# Interface edits in a minibinder against a Pseudomonas thioredoxin family protein

The target was a thioredoxin family protein from Pseudomonas.

Target sequence: MPIRDVSEAEFNRAMHLLGMPALLYVWAPWCAPCRLFSPIYQQTVTPFPGVAAFRINAASAPQIQTALNLATVPAVLAFNRDGKETGRFIGLKNGQQLHEWVLAHLTTPAPPSPR

Starting binder sequence: SAVRRVLRLRRRLKREAEREGEPGAFAEPPLDASDVSLDELRDQLEQSEGRREYFREKGRRRIVRLAARLVRALREAIREEEAARQ

In silico complex, binder last:
């Protein structure tokens, strides 16, 4: 699936209606490590089936770092199909590290069904 | 102290960015003045150097001046913290 560039409002709306796992990449144009990581995120995440992939520019989303309690960027957050955060990391990963991290969070078991 | 000067400059930079129509330029959570780590100071330095370069290209002279002052204060704060740990 193609990666969606979103505003805060667009992301929140998408997560309200989303019935699948999601990733959110938070970046900024002044962030030198983000220049290295942005193509890694694009190339690594686009092939994953069954995940909604987002990225948000902190320069045009002035509340996002405070809302998510992110001291710095780049950062990636994972959400389950119910919109609940299941994990995050801050800083760089190479393509293999990111691939493995995404697999772990896409394959994280859903909460046990009520019985 | 150099850490207190960092905190004042961060607040001033945030206000100046808002005044110049750049509200996202410094939208990070506040630093805890009582417990700022050396790693946090180094991260802030990298981000401030990046802001200086980015806003220089955009022609935001007041933001660049404040970012340059913040860079110097961060370097001093890092030096003070390194010396205290020896």
């Amino acid at each position: 699936m193609p990666i969606r560039d979103v505003s805060e409002a667009e992301f929140n709306r998408a997560m309200h209606l989303l019935g699948m796992p999601a990733l959110l990449y938070v970046w900024a144009p002044w962030c030198a490590p983000c220049r290295l990581f942005s193509p890694i995120y694009q190339q690594t995440v686009t092939p994953f089936p069954g995940v909604a992939a987002f990225r948000i520019n902190a320069a045009s989303a002035p509340q996002i770092q405070t809302a998510l309690n992110l001291a710095t960027v780049p950062a990636v957050l994972a959400f389950n199909r119910d919109g609940k955060e299941t994990g995050r990391f801050i800083g760089l990963k190479n393509g293999q590290q990111l691939h493995e991290w995404v697999l772990a969070h896409l394959t994280t078991p859903a909460p046990p069904s009520p019985r | 102290s150099a850490v207190r000067r960092v905190l004042r400059l961060r607040r001033r930079l945030k206000r100046e960015a808002e005044r110049e129509g750049e509200p996202g330029a410094f939208a990070e959570p506040p630093l805890d003045a009582s417990d700022v780590s050396l790693d946090e100071l180094r991260d802030q330095l990298e981000q401030s150097e990046g802001r200086r370069e980015y806003f220089r290209e955009k022609g935001r002279r007041r933001i660049v001046r404040l970012a340059a002052r913040l860079v110097r204060a961060l370097r001093e704060a890092i030096r003070e913290e390194e010396a205290a740990r020896q």

All structures were computed, and the effects on binding are predictions that have not been tested by experiment.

## 1. Glu28Tyr

Predicted affinity fell with Glu28Tyr, and the starting design remained the parent sequence. Glu28, in a binder loop, had only grazed target Gln65, Thr66 and Ala71. The tyrosine candidate could not be placed reliably on the target, so whether the larger ring was poorly accommodated or the lost charge mattered was unclear.

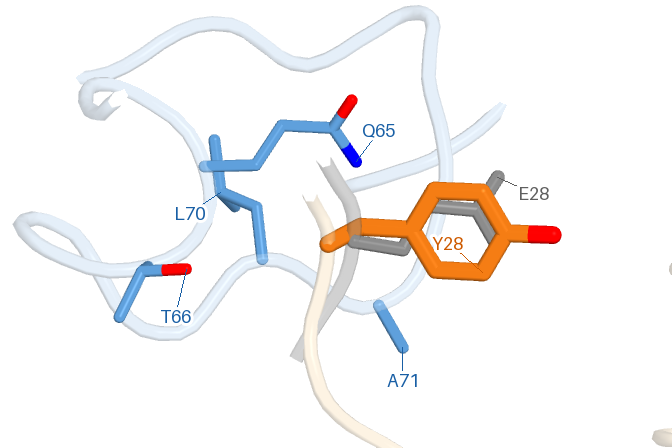
Glu28Tyr near target Gln65, Thr66, Leu70 and Ala71, with the old side chain in gray, the new one in orange and target residues in blue. In every panel, a dashed line is a polar contact in that particular model; the discussion ignores those that don't recur across predictions.

## 2. Gln47Met

Gln47Met raised predicted affinity, and this candidate became the parent sequence. In binder helix 2, Gln47 had made only marginal contact with target Trp30, Cys31, Thr72 and Val73, whereas methionine settled against Cys31. A flexible, nonpolar side chain probably suited this largely hydrophobic patch better than an amide, which is costly to bury without hydrogen-bond partners.

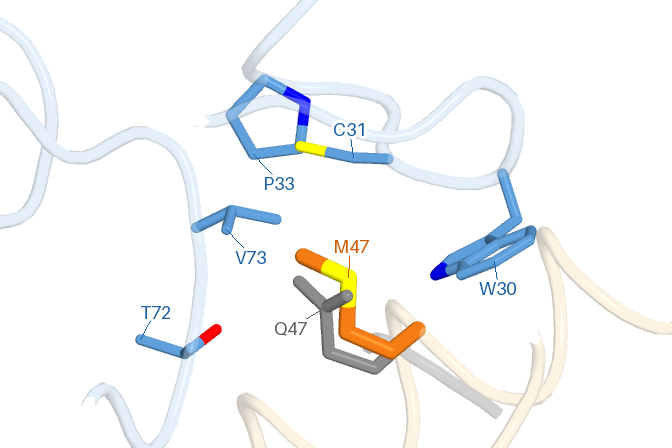
Gln47Met with target Trp30, Cys31, Pro33, Thr72 and Val73.

## 3. Ala25Ile

With Ala25Ile, predicted affinity fell sharply, and the edit was discarded. The small methyl group of Ala25, in the binder loop, had rested against target Trp30. No dependable binding arrangement emerged for isoleucine. Its branched side chain may have been too bulky for the space beside the indole ring.

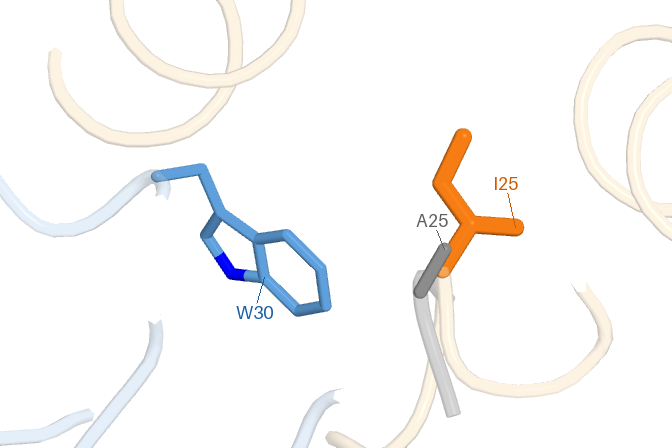
Ala25Ile beside target Trp30.

## 4. Ala27Gly

Predicted affinity rose with Ala27Gly, which joined Met47 in the parent sequence. Binder Ala27 had lain against target Pro62 and formed a hydrogen bond to Thr66 through its backbone. Glycine gave up the Pro62 contact but kept the hydrogen bond. The contacts alone did not explain the gain, although glycine may have let the loop adopt a less strained conformation.

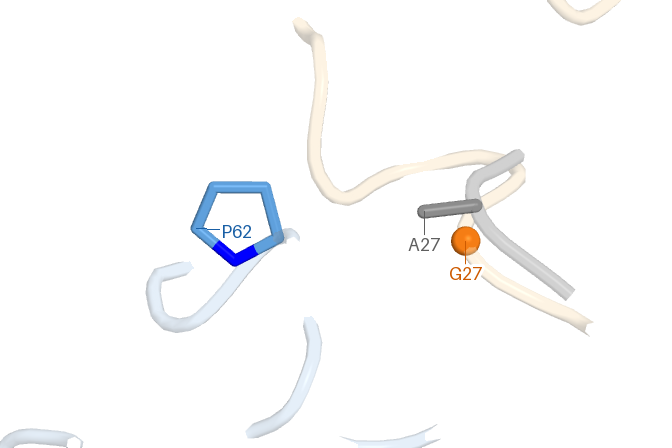
Ala27Gly beside target Pro62.

## 5. Glu28Tyr

Glu28Tyr, now made in the parent sequence carrying Gly27 and Met47, lowered predicted affinity steeply and was not retained. Binder Glu28 had brushed target Gln65, Thr66 and Ala71, and the tyrosine leaned on Gln65. This closer contact did not account for the decline, but the ring may have fitted at the expense of the surrounding loop.

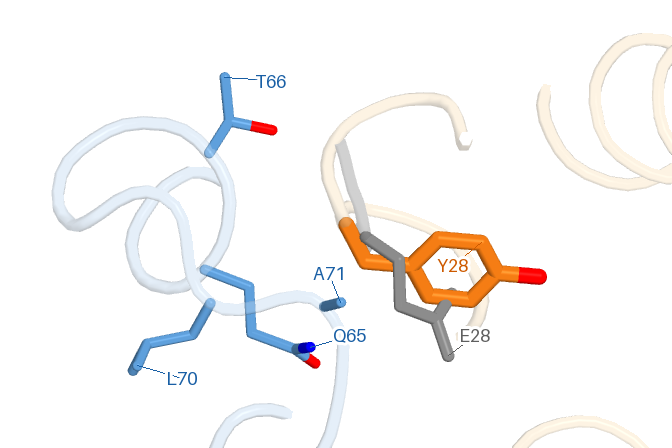
Glu28Tyr with target Gln65, Thr66, Leu70 and Ala71.

## 6. Glu28Tyr, Pro29Ala and Asp43Asn

Together, Glu28Tyr, Pro29Ala and Asp43Asn raised predicted affinity, and all three entered the parent sequence. In the binder loop, Tyr28 now lay against target Ala71, which glutamate had only skimmed. Binder Pro29 had contacted target Gln65, Asn69, Leu70 and Ala71. Alanine kept the Asn69 and Leu70 contacts and added a main-chain hydrogen bond with the Leu70 backbone. In helix 2, Asn43 formed a hydrogen bond to target Thr72, which aspartate had scarcely reached.

Elsewhere, binder Lys14 gained a hydrogen bond to target Thr66, Leu31 met target Ala71, and Glu46 met target Ala32. Unlike proline, alanine has a backbone NH to donate, which may have helped the loop reseat and accommodate a tyrosine that had been unfavorable alone. The gain could not, however, be assigned to any one edit.

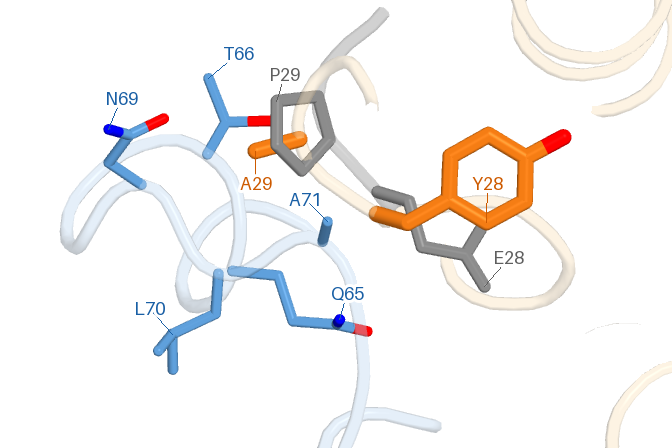
Pro29Ala and Glu28Tyr with target Gln65, Thr66, Asn69, Leu70 and Ala71.

## 7. Tyr54His

Tyr54His left predicted affinity essentially unchanged, and the parent sequence kept tyrosine. Both residues, at this position in binder helix 2, rested against target Pro29 and Trp30. A flat aromatic ring appeared to be sufficient, with little dependence on the size or hydroxyl group of tyrosine.

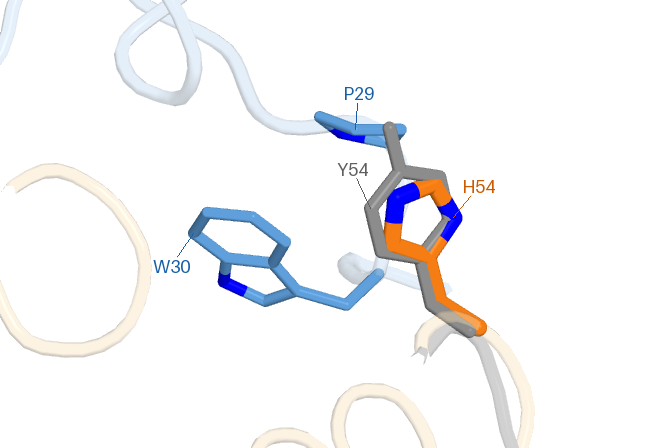
Tyr54His beside target Pro29 and Trp30.

## 8. Arg10Gln, Pro30Phe and Arg51Asp

A large fall in predicted affinity followed Arg10Gln, Pro30Phe and Arg51Asp, and none was carried forward. In the parent sequence, Arg10 of helix 1 had formed a hydrogen bond to the backbone of target Ala71, and loop residue Pro30 had lightly touched the same alanine. Arg51 of helix 2 had lain against target Trp30.

The candidate's position on the target was uncertain. Glutamine may have lacked the reach of arginine, phenylalanine may have altered the loop, and short, anionic aspartate would be a poor substitute for arginine against an indole ring. These contributions could not be separated.

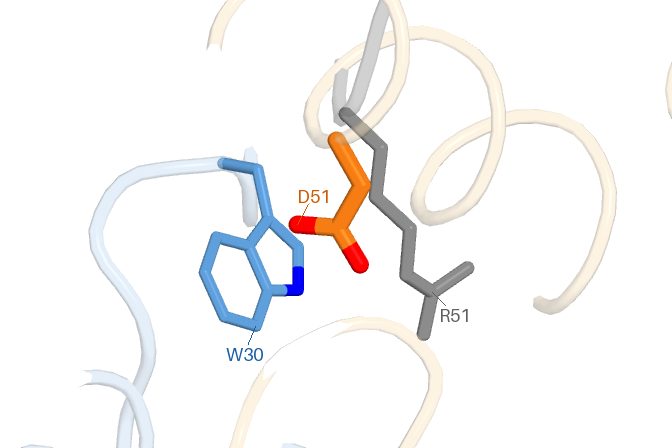
Arg51Asp near target Trp30, with the candidate superimposed on the pose of the parent sequence.

## 9. Ala25Glu

Ala25Glu caused predicted affinity to fall substantially and was dropped. Binder Ala25 was by now only in slight contact with target Trp30, and the glutamate candidate yielded no trustworthy complex. Because nonpolar isoleucine had also been unfavorable, limited room in the loop was a likelier shared cause than charge.

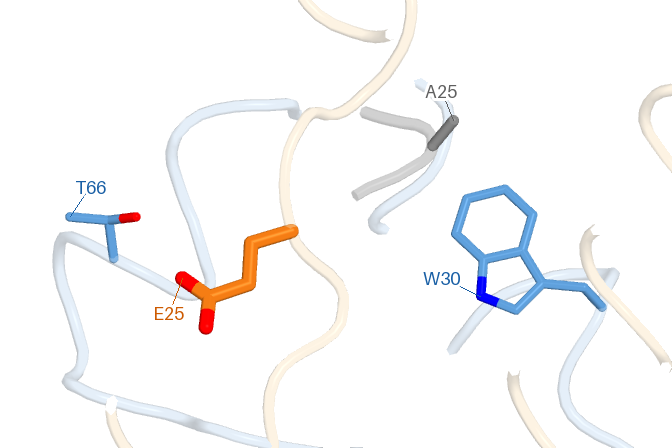
Ala25Glu near target Trp30 and Thr66, with the candidate overlaid on the pose of the parent sequence.

## 10. Ala29Thr

Predicted affinity fell markedly with Ala29Thr, so alanine was retained. Binder Ala29 had fitted against target Asn69 and Leu70 and formed a backbone hydrogen bond with Leu70, but threonine made no persistent contact. The hydrogen bond from binder Gly27 to target Thr66 also disappeared, as did the contacts of Met47 with target Trp30 and Val73. Threonine has a backbone NH too, so its branched side chain probably hindered the close approach that pairing required.

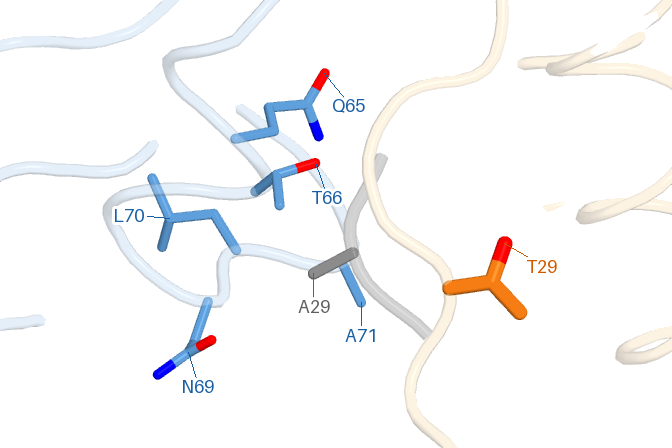
Ala29Thr with target Gln65, Thr66, Asn69, Leu70 and Ala71.

## 11. Leu31Tyr

Leu31Tyr brought a steep fall in predicted affinity and was not adopted. Leu31, in the binder loop, had covered target Ala71, whereas tyrosine contacted Asn69. Binder Tyr28 gained contacts with target Gln65 and Leu70, and Asn43 pressed against target Thr72. However, binder Ala29 lost its Asn69 contact and its backbone bond with Leu70, and Lys14 lost its bond to Thr66. The larger ring apparently shifted the loop, trading well-placed hydrogen bonds for less useful packing.

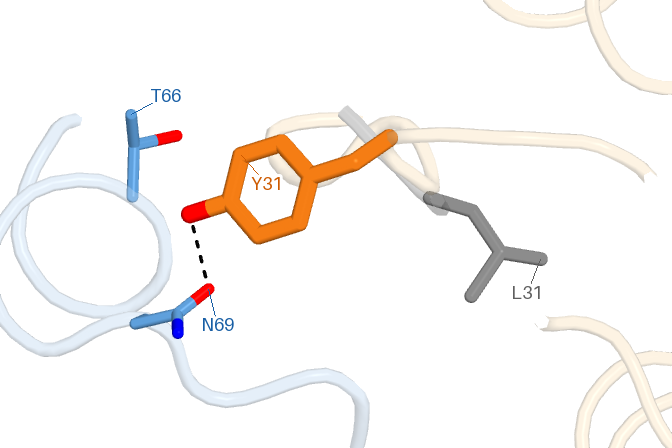
Leu31Tyr near target Thr66 and Asn69, with the parent binder superimposed on the candidate's pose.

## 12. Gln44Leu

With Gln44Leu, predicted affinity fell considerably, and the parent sequence was unchanged. Gln44, in binder helix 2, had been at the margin of target Ala71 and Thr72, and leucine formed no lasting contact with the target. So small a change in contacts did not explain the loss. The amide may have suited a partly exposed site or helped organize the binder itself.

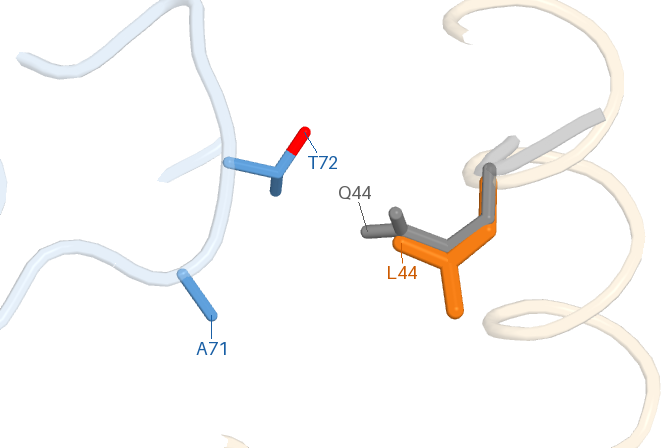
Gln44Leu near target Ala71 and Thr72.

## 13. Gly27Ser

Gly27Ser sharply lowered predicted affinity, and glycine stayed in the binder loop. The backbone of Gly27 had formed a hydrogen bond to target Thr66, whereas serine sat against target Pro62 and bonded to its backbone. Binder Asn43 gained packing with target Thr72, but Lys14 lost its bond to Thr66, and Tyr28 and Leu31 both left target Ala71. Alanine and serine had each contacted Pro62 and each fared worse than glycine, suggesting that even a small side chain here kept the loop from seating well.

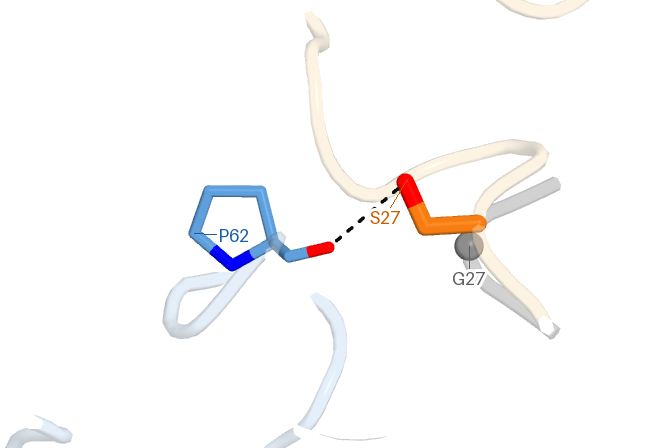
Gly27Ser beside target Pro62.

## 14. Gly24Asp

Predicted affinity fell a long way with Gly24Asp, which was set aside. Gly24, in the binder loop, had passed close to target Trp30, Ala58, Ala59 and Pro62 with little direct contact. The aspartate candidate had no well-defined placement. A carboxylate would be poorly solvated among these mostly nonpolar residues, and the loop may also have needed a conformation available mainly to glycine.

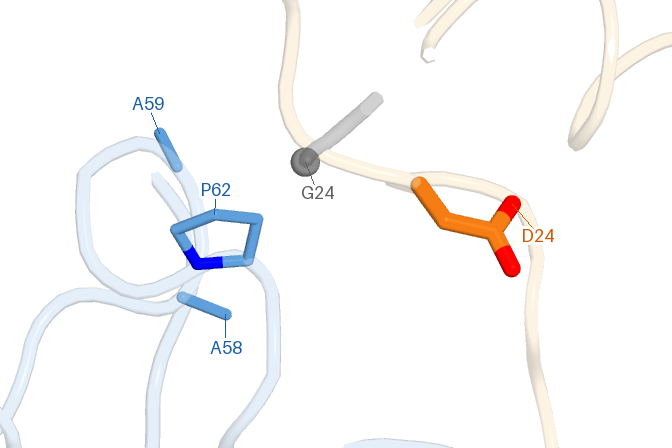
Gly24Asp near target Ala58, Ala59 and Pro62, with the candidate overlaid on the pose of the parent sequence.

## 15. Glu46Thr

Predicted affinity held roughly steady with Glu46Thr, and glutamate remained in the parent sequence. Glu46, in binder helix 2, had rested on target Ala32 and Pro33, which the shorter threonine only just reached. Neither this packing nor the negative charge appeared to contribute much.

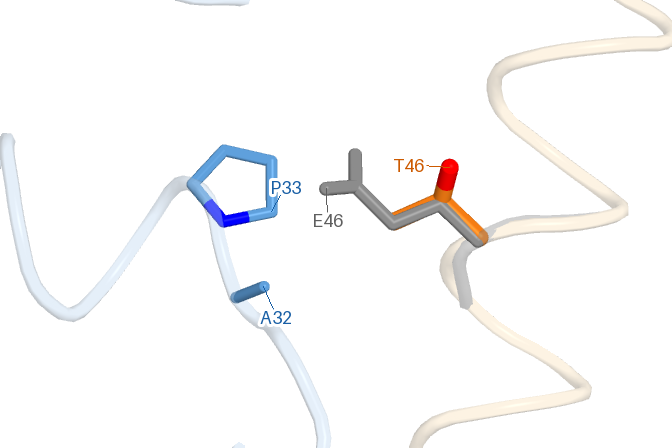
Glu46Thr beside target Ala32 and Pro33.

## 16. Ala25Ile

Ala25Ile, repeated in the current parent sequence, again produced a large fall in predicted affinity and was discarded. Binder Ala25 had only grazed target Trp30, and the isoleucine candidate once more lacked a reliable bound position. The intervening edits had evidently not made this site more tolerant of bulk.

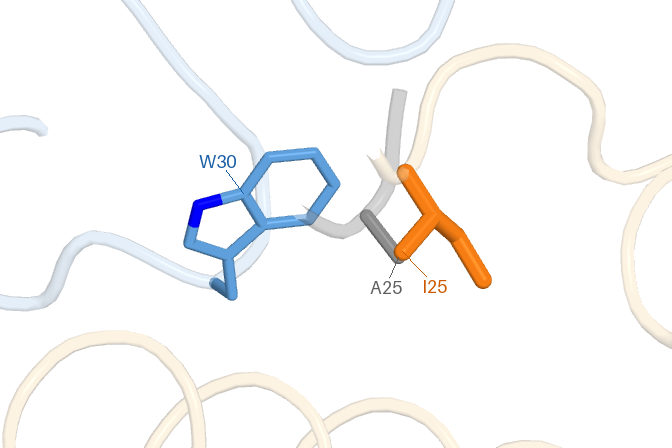
Ala25Ile near target Trp30.

## Final design

The best design was candidate 6, which carried Ala27Gly, Glu28Tyr, Pro29Ala, Asp43Asn and Gln47Met. Its predicted affinity was far higher than that of the starting design, and its interface was modeled with confidence.

Final binder sequence: SAVRRVLRLRRRLKREAEREGEPGAFGYAPLDASDVSLDELRNQLEMSEGRREYFREKGRRRIVRLAARLVRALREAIREEEAARQ

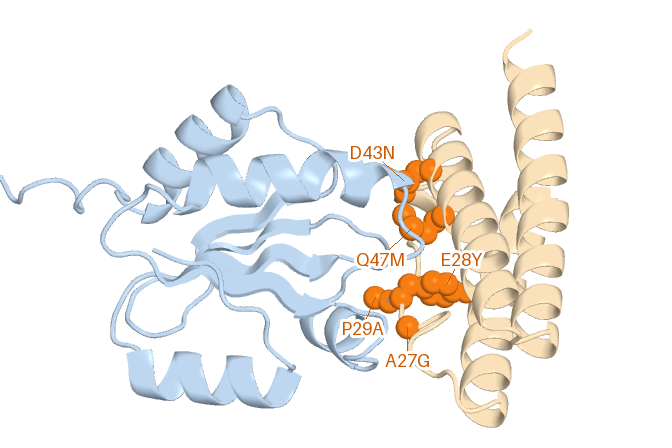
The final complex, with the target in pale blue, the binder in pale orange and side chains that differ from the starting design as orange spheres.

## What the predictions favored

Around target Trp30, the predictions favored nonpolar and aromatic surfaces supplied by binder helix 2. Met47 contacted target Trp30, Cys31 and Val73, while Arg51, Tyr54 and Phe55 also lay against the tryptophan. Histidine served about as well as tyrosine at binder position 54, and threonine about as well as glutamate at position 46.

Along target Pro62 to Thr72, they favored a closely fitted binder loop. Pro23 rested on target Pro62, Gly27 bonded through its backbone to Thr66, and Ala29 paired with the Leu70 backbone. Binder Tyr28 and Leu31 covered target Ala71, although Tyr28 was favored only in combination with Ala29 and Asn43. Polar binder side chains completed the interface with hydrogen bonds from Arg10 to the Ala71 backbone, Lys14 to Thr66 and Asn43 to Thr72.

The predictions favored keeping the binder loop's tight positions small, with glycine at 24 and 27 and alanine at 25 and 29. They argued against added bulk or negative charge at 24 and 25, a side chain at 27, threonine at 29, tyrosine at 31 and leucine in place of Gln44. New contacts were not worth having when they came at the cost of the hydrogen bonds to target Thr66 and Leu70.